A binder at this site had to cover a greasy patch of leucines and aromatic rings, pair with the backbone of an exposed strand, and accommodate the charged side chains around both. The target was a sequence from the Enterobacteriaceae enzyme 2,3-dihydroxy-2,3-dihydro-phenylpropionate dehydrogenase, and its partner was an 85-residue minibinder.

Target sequence: MSDLHNESIFITGGGSGLGLALVERFIEEGAQVATLELSAAKVASLRQRFGEYILAVEGNVTCYADYQRAVDQILTRSGKLDCFYRQCGHLGSQCLTG

Starting binder: SSRSWRKIIFRVSEKGRKNASKFADELEEKFGESGNVRIYPSPDGRSIIIEPKDPNRPLSDESLADIIFETHLMAGKEIVEVEFQ

This is the structural model for those sequences.
Amino acid sequence: MSDLHNESIFITGGGSGLGLALVERFIEEGAQVATLELSAAKVASLRQRFGEYILAVEGNVTCYADYQRAVDQILTRSGKLDCFYRQCGHLGSQCLTG
Amino acid sequence: SSRSWRKIIFRVSEKGRKNASKFADELEEKFGESGNVRIYPSPDGRSIIIEPKDPNRPLSDESLADIIFETHLMAGKEIVEVEFQ
């Protein structure tokens, strides 16, 4: 299939709009996809739709503690984070500067 | 409220900086006309920038996601962070 099967990708706000379109496409191509989404309903929908292929974390994308918790879960599941897709106003840049 | 997006910035790894201009040229050839976008490297070579040619006529989320995904595929693991402004 795709050469993305070994990539770990974090997309903030993946429950709707452009974020969801990216989630759909990256999962379709075999990537390990995680998202941080405020809405419990959107998180439930993502889990129902994508099952084991998504790590959907409920949390506030502007909250550092929620972001840290999501990254910790990504690292536990995938061992790494290769690429971070963030929208304007979402917190995230400091965790990736190491 | 801000615009939905003005540009998308693909930050390249240090290894990818020498290739950023080549990637941008290839993407511009592929998507520049059909996608109604400009694709170019940042002056310092650290990023590939995608922006609408007409900011009042944005692409659909699906079309934009396709361009973003193809950019990620083309640059491979040399992309480390993507920001929507």

The binder's second helix lay across target Leu18, Leu22 and Phe26, while its fourth strand ran alongside target Phe84 through Cys88. All structures here were modelled, so read every effect on binding as a prediction, not a measurement. Each design was built on the baseline, meaning the best design up to that point.

## Design 1: Leu64Val, Lys77His, Val82Phe

Binder Leu64 touched target Leu18, Lys77 sat near the like charge of target Lys80, and Val82 met target Tyr85 while making backbone hydrogen bonds to target Phe84 and Arg86. Against the baseline, these changes were predicted to give a poorer binder, and they were dropped.

The pose shifted, and binder positions 80 and 82 lost their strand pairing. The phenylalanine may have pushed the strands apart, though it was not tested alone.

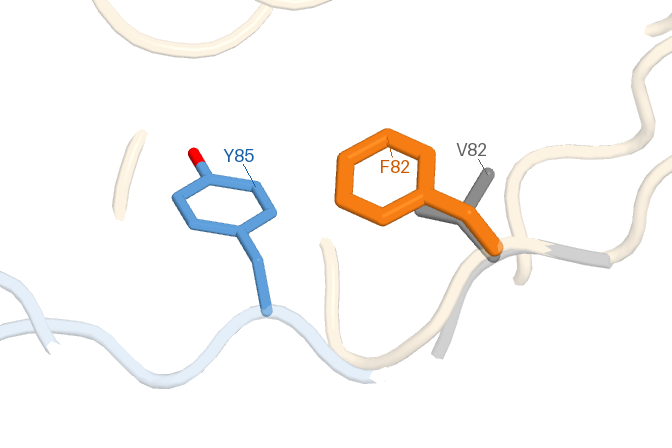
Val82Phe beside target Tyr85, with the old binder overlaid on the new pose, the old side chain gray, the new one orange and the target blue. Each close-up shows one of several predicted models, with close polar atoms joined by dashes; the text counts only contacts that most of the models share.

## Design 2: Asp66Trp, His72Phe, Glu83Trp

Binder Asp66 and Glu83 formed salt bridges with target Arg25 and Arg86 respectively, and His72 hydrogen-bonded to target Glu7 and Tyr85. Here's the takeaway: predicted binding deteriorated sharply, so the baseline stayed.

The aromatic replacements still touched the target, but all those polar interactions vanished, as did binder Glu81's salt bridge. Nonpolar contact was probably a poor substitute.

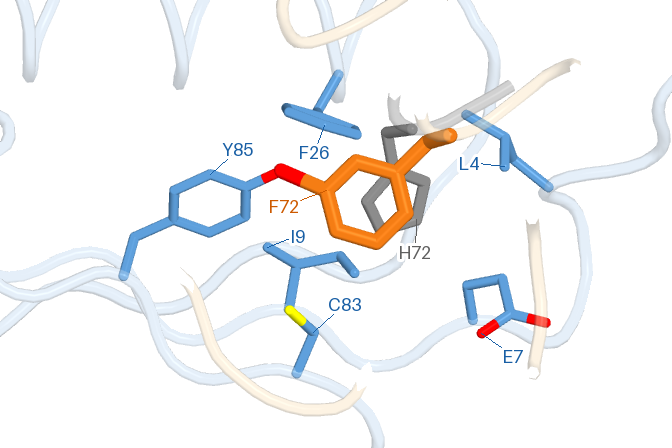
His72Phe among target Glu7, Phe26, Cys83 and Tyr85.

## Design 3: Pro41Ala, Phe69Val

Binder Pro41, in the second strand, had no lasting target contact, whereas helix residue Phe69 reached target Leu4, Arg25, Phe26 and Glu29. With both changed, modelled affinity improved, and this became the baseline.

Val69 kept only target Arg25 and Phe26, and Ala41 stayed off the interface. A smaller side chain may have let the helix sit more comfortably, but removing a strand proline could also have helped.

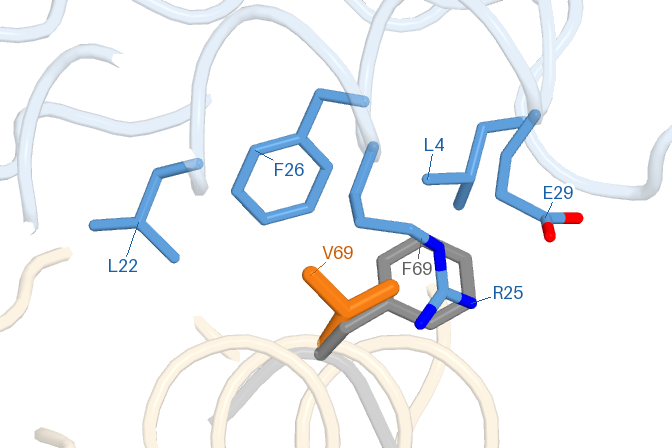
Phe69Val with target Leu4, Arg25, Phe26 and Glu29.

## Design 4: Ala65Val, Asp66Ser, Glu83Gln

Binder Ala65 nestled against target Ala21 and Leu22, while Asp66 and Glu83 paired with the target arginines. The changes were predicted to leave binding about level with the baseline and were not kept.

Both salt bridges went, and Val65 gained contact with target Arg25. Either those bridges contributed little or the new packing offset their loss.

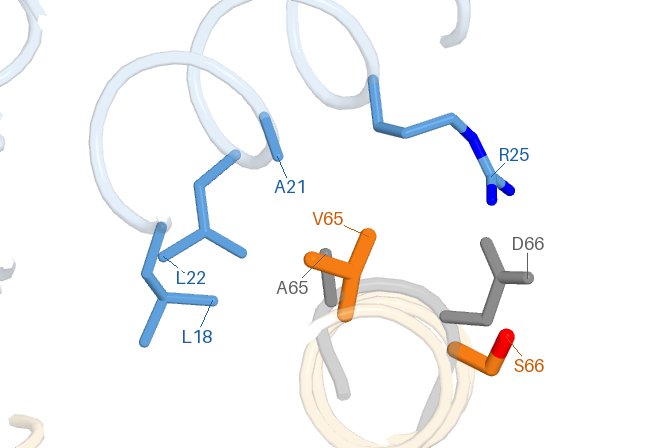
Ala65Val and Asp66Ser near target Ala21, Leu22 and Arg25.

## Design 5: Asp61Leu, Asp66Trp

In the binder helix, Asp61 hydrogen-bonded to the backbone of target Leu18, and Asp66 paired with target Arg25. The upshot was weaker predicted binding, and neither change was retained.

Leu61 and Trp66 touched the same neighbours without the polar bonds. Design 4 had lost both bonds with little net effect, so the bulky, greasy replacements may have been part of the problem.

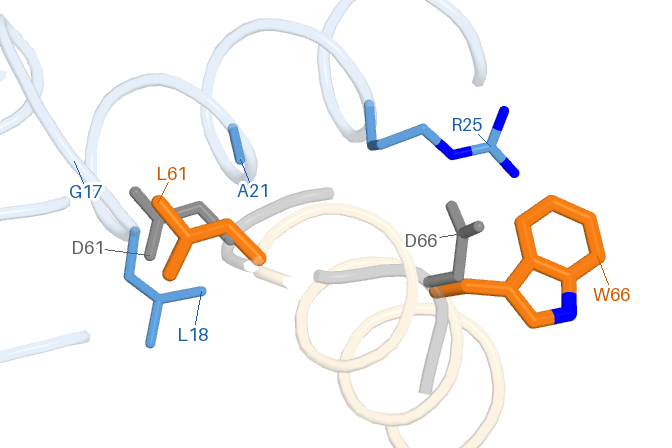
Asp61Leu and Asp66Trp near target Gly17, Leu18 and Arg25.

## Design 6: Leu27Ile, Phe84Leu

Binder Leu27 lay off the interface in the first helix, while binder Phe84 contacted target Leu18, Leu22 and Tyr85 through Gln87. Computed affinity rose, and both changes were carried forward.

Leu84 preserved the backbone bonds to target Arg86 and Cys88 but leaned only on target Gln87 in this model, and Ile27 stayed out of contact. The contacts did not explain the gain.

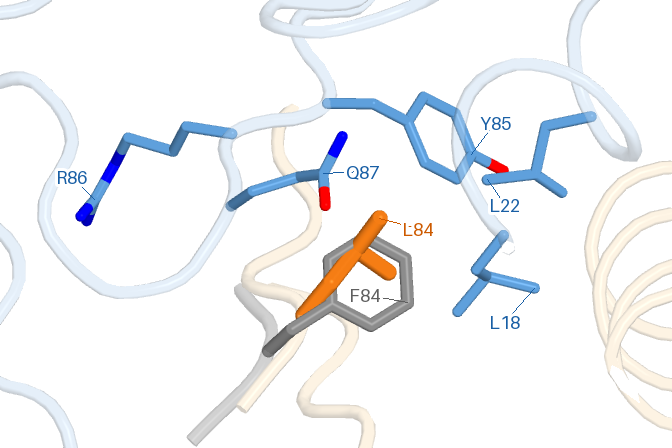
Binder Phe84Leu among target Leu18, Leu22, Tyr85 and Gln87.

## Design 7: Ile68Lys, Val69Ala

Binder Ile68 sat among target Leu18, Leu22 and Tyr85, with Val69 against target Arg25 and Phe26. Relative to the baseline, the pair was predicted to make a far poorer binder and was discarded.

Lys68 lost target Leu18, whereas Ala69 kept its partners. Putting a charge in the hydrophobic patch was the likelier cause, although trimming position 69 may have added to it.

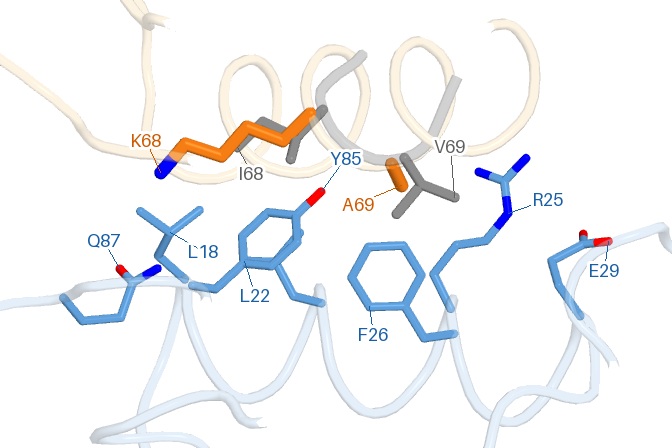
Ile68Lys and Val69Ala facing target Leu18, Leu22, Phe26 and Tyr85.

## Design 8: Ser4Gly, Lys77Asp

Both binder positions were in loops: Ser4 had no regular target partner, and Lys77 only grazed target Glu7. In short, predicted binding held steady, and the baseline stood.

Asp77 grazed the same residue, perhaps too lightly for the charge reversal to matter.

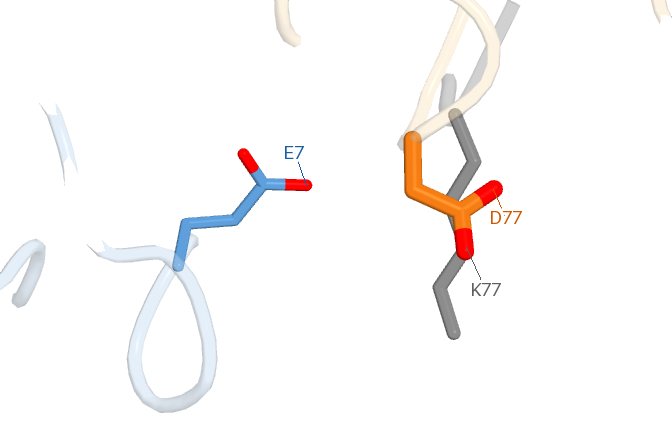
Lys77Asp beside target Glu7.

## Design 9: Ser63Glu, His72Gln

Binder Ser63 made no consistent target contact, while His72 bonded to target Glu7 and Tyr85 beside target Phe26 and Cys83. Expected affinity was maintained, and the pair was not adopted.

Gln72 kept both hydrogen bonds and traded target Cys83 for Leu4, while binder Glu70 lost a salt bridge to target Arg25. The amide apparently covered histidine's polar role.

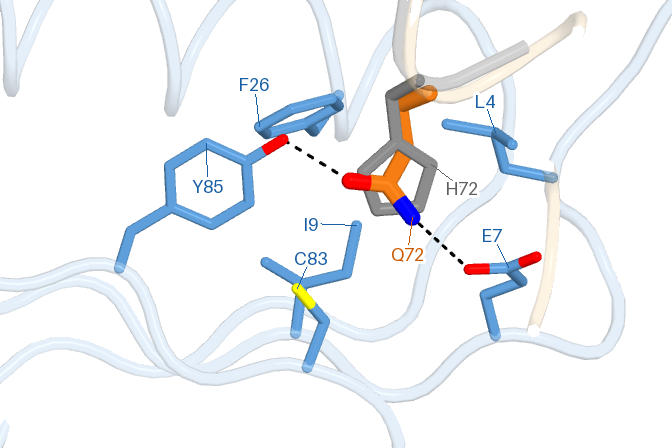
His72Gln among target Leu4, Glu7, Phe26 and Tyr85.

## Design 10: Phe23Tyr, Glu33Pro, His72Gln

Binder Phe23, in the first helix, and Glu33, in a loop, were off the interface, and His72 still linked target Glu7 and Tyr85. This combination was predicted to bind better than the baseline and replaced it.

Gln72 behaved as before, and the backbone of binder Lys77 gained a hydrogen bond to target Glu7. Since glutamine had brought no gain in design 9, Tyr23 or Pro33 may have helped indirectly, perhaps by steadying the fold.

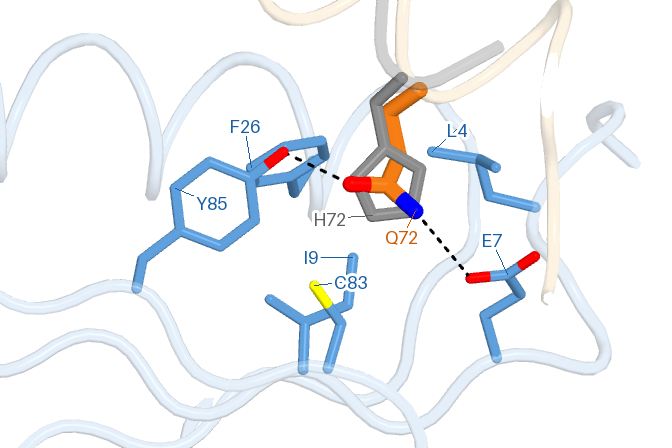
His72Gln with target Glu7, Phe26, Cys83 and Tyr85.

## Design 11: Ile8Val, Asp66Glu

Binder Ile8, in the first strand, brushed target Leu18, and Asp66 paired with target Arg25. The takeaway was essentially unchanged predicted binding, so the baseline remained.

Val8 fell out of contact, and Glu66 lost the salt bridge despite keeping the charge. This again suggested that the bridge was dispensable.

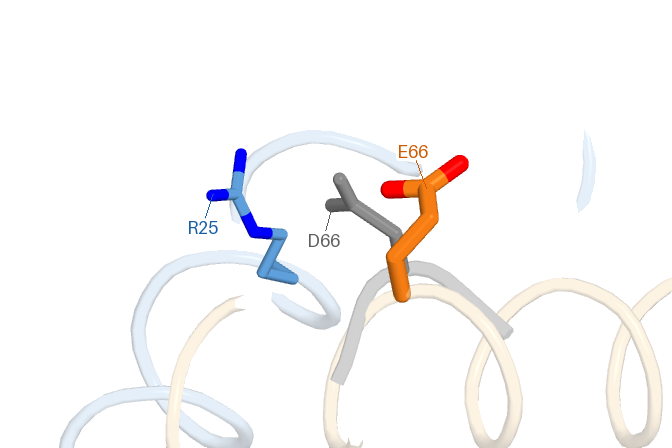
Asp66Glu beside target Arg25.

## Design 12: Glu81Lys, Val82Ile, Leu84Phe

Binder Glu81 formed a salt bridge with target Arg86, while Val82 and Leu84 paired with the target strand. Leu84 by now also touched target Leu18 and Tyr85. Modelled affinity fell steeply, and the changes were rejected.

The binder moved, losing that bridge and the backbone bonds at its positions 82 and 84. Repulsion between Lys81 and target Arg86, extra bulk along the strand, or both could have been responsible.

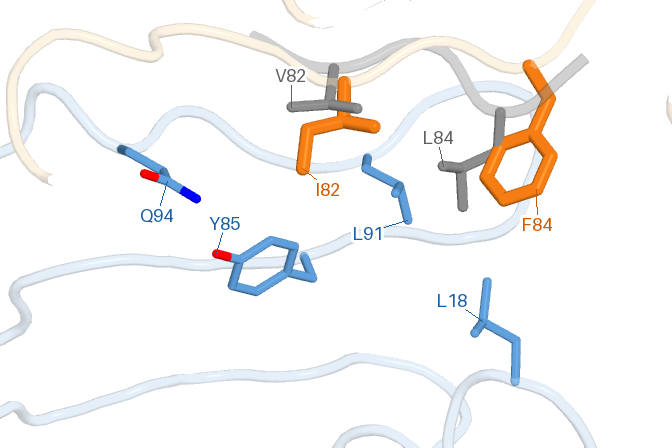
Leu84Phe and Val82Ile near target Leu18, Tyr85, Leu91 and Gln94, with the old binder overlaid on the new pose.

## Design 13: Leu73Val, Val82Trp, Leu84Thr

Binder Leu73 met target Asp3 and Leu4, Val82 met target Tyr85, and Leu84 spanned target Leu18 and the target strand. The trio was predicted to bind far more poorly than the baseline and was dropped.

Val73 kept its contacts and Trp82 its strand pairing, but Thr84 lost its packing and the bond to target Cys88. A small polar residue probably suited that spot badly, though tryptophan's bulk may also have hurt.

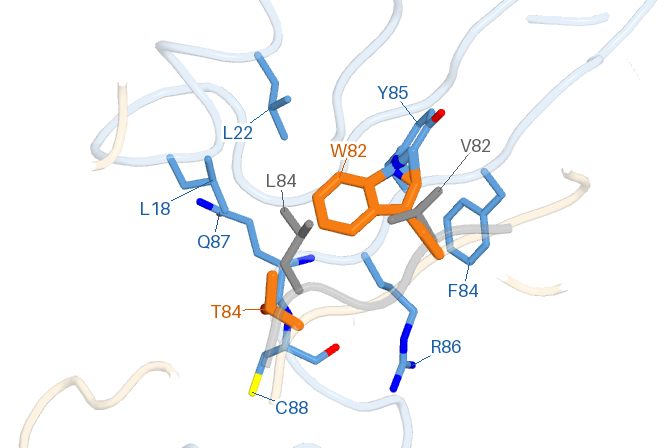
Val82Trp and Leu84Thr with target Leu18, Leu22, Tyr85 and Cys88.

## Design 14: Gln72His, Glu78Asp

Binder Gln72 bonded to target Glu7 and Tyr85, while loop residue Glu78 had no stable target contact. On balance, computed binding stayed level, and neither change was taken up.

His72 made both hydrogen bonds, supporting the idea that either residue could serve here.

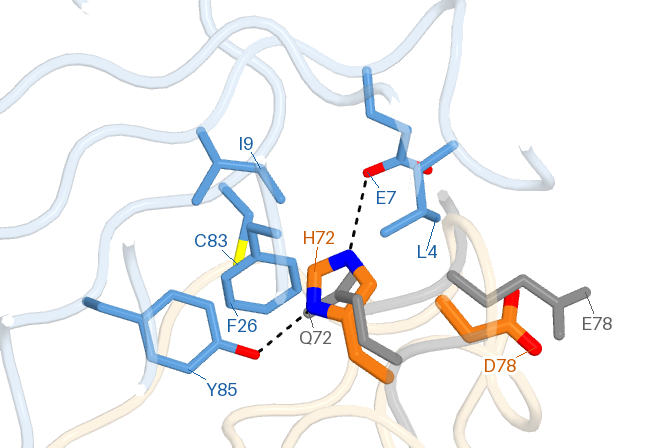
Gln72His and Glu78Asp, shown with target Glu7, Phe26 and Tyr85.

## Design 15: Asp61Asn, Val82Glu

Binder Asp61 bonded to the backbone of target Leu18, and Val82 rested against target Tyr85 in the paired strands. Predicted affinity worsened greatly, leaving the baseline in place.

Asn61 lost its hydrogen bond, and Glu82 lost its backbone bonds to target Phe84 and Arg86. A carboxylate in that nonpolar setting plausibly disrupted the pairing, but the two effects were not separated.

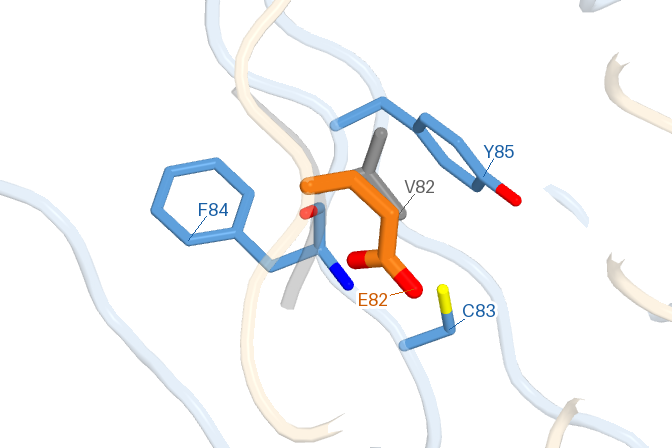
Val82Glu beside target Cys83, Phe84 and Tyr85.

## Design 16: Ala65Met, Glu81Gln

Binder Ala65 touched target Ala21 and Leu22, and Glu81 paired with target Arg86. Against the baseline, these changes were predicted to give a comparable binder, and they were set aside.

Met65 swapped target Leu22 for Arg25, Gln81 lost the salt bridge, and binder Leu64 and Ile68 left target Leu18. New contacts, including binder Trp5 with target Gln87, may have compensated.

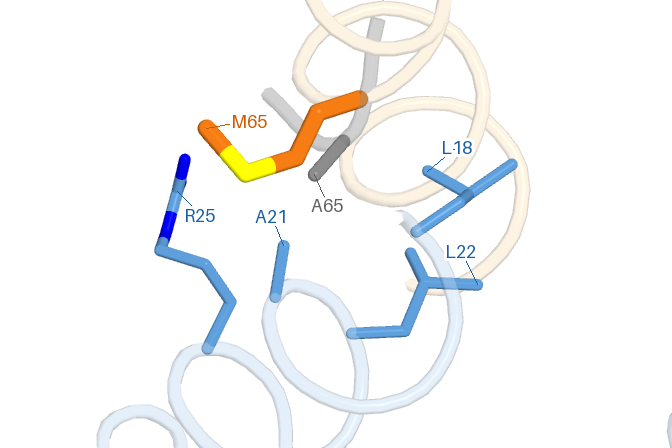
Ala65Met among target Leu18, Ala21, Leu22 and Arg25.

## Design 17: Ala65Gly, Leu84Phe

Binder Ala65 lay against target Ala21 and Leu22, and Leu84 against target Leu18 and Tyr85 through Gln87. The bottom line was that predicted binding deteriorated, so the baseline was kept.

Binder Phe84 retained leucine's contacts, while Gly65 only skimmed target Leu18 and Leu22. Glycine may have cost packing and helix stability, although design 6 hinted that phenylalanine could share the blame.

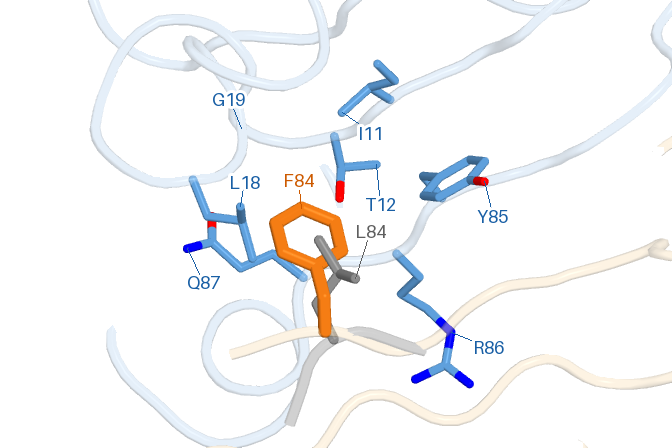
Leu84Phe among target Leu18, Tyr85, Arg86 and Gln87.

## The resulting binder

Design 10 was the best overall, with a confidently modelled interface and far better predicted binding than the start. It carried Phe23Tyr, Leu27Ile, Glu33Pro, Pro41Ala, Phe69Val, His72Gln and Phe84Leu.

Final sequence: SSRSWRKIIFRVSEKGRKNASKYADEIEEKFGPSGNVRIYASPDGRSIIIEPKDPNRPLSDESLADIIVETQLMAGKEIVEVELQ

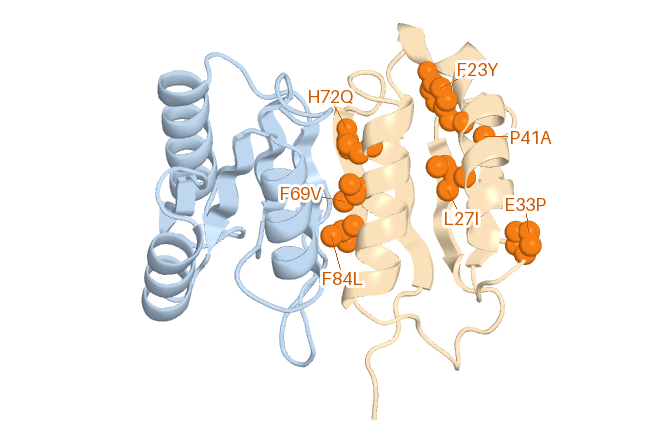
The final complex, with the target pale blue, the binder pale orange and side chains that differ from the start as orange spheres.

Since changes always came in groups, preferences at single positions remained inferences. On the binder helix, the predictions favored modest hydrophobic side chains (Leu64, Ala65, Ile68 and Val69) over target Leu18, Leu22 and Phe26, with some room to grow at 65. Binder position 72 suited glutamine or histidine, each able to bond to target Glu7 and Tyr85, and neither replacement tried at 61 appeared in a better design than aspartate did.

On the binder strand, the models favored compact, nonpolar Val82 and Leu84, with backbone pairing to target Phe84, Arg86 and Cys88 intact. Salt bridges to the target arginines could be lost at little predicted cost. The predictions argued against charge at binder 68 or 82, lysine at 81, aromatics at 82, threonine at 84, glycine at 65, and large greasy residues in place of the polar contacts.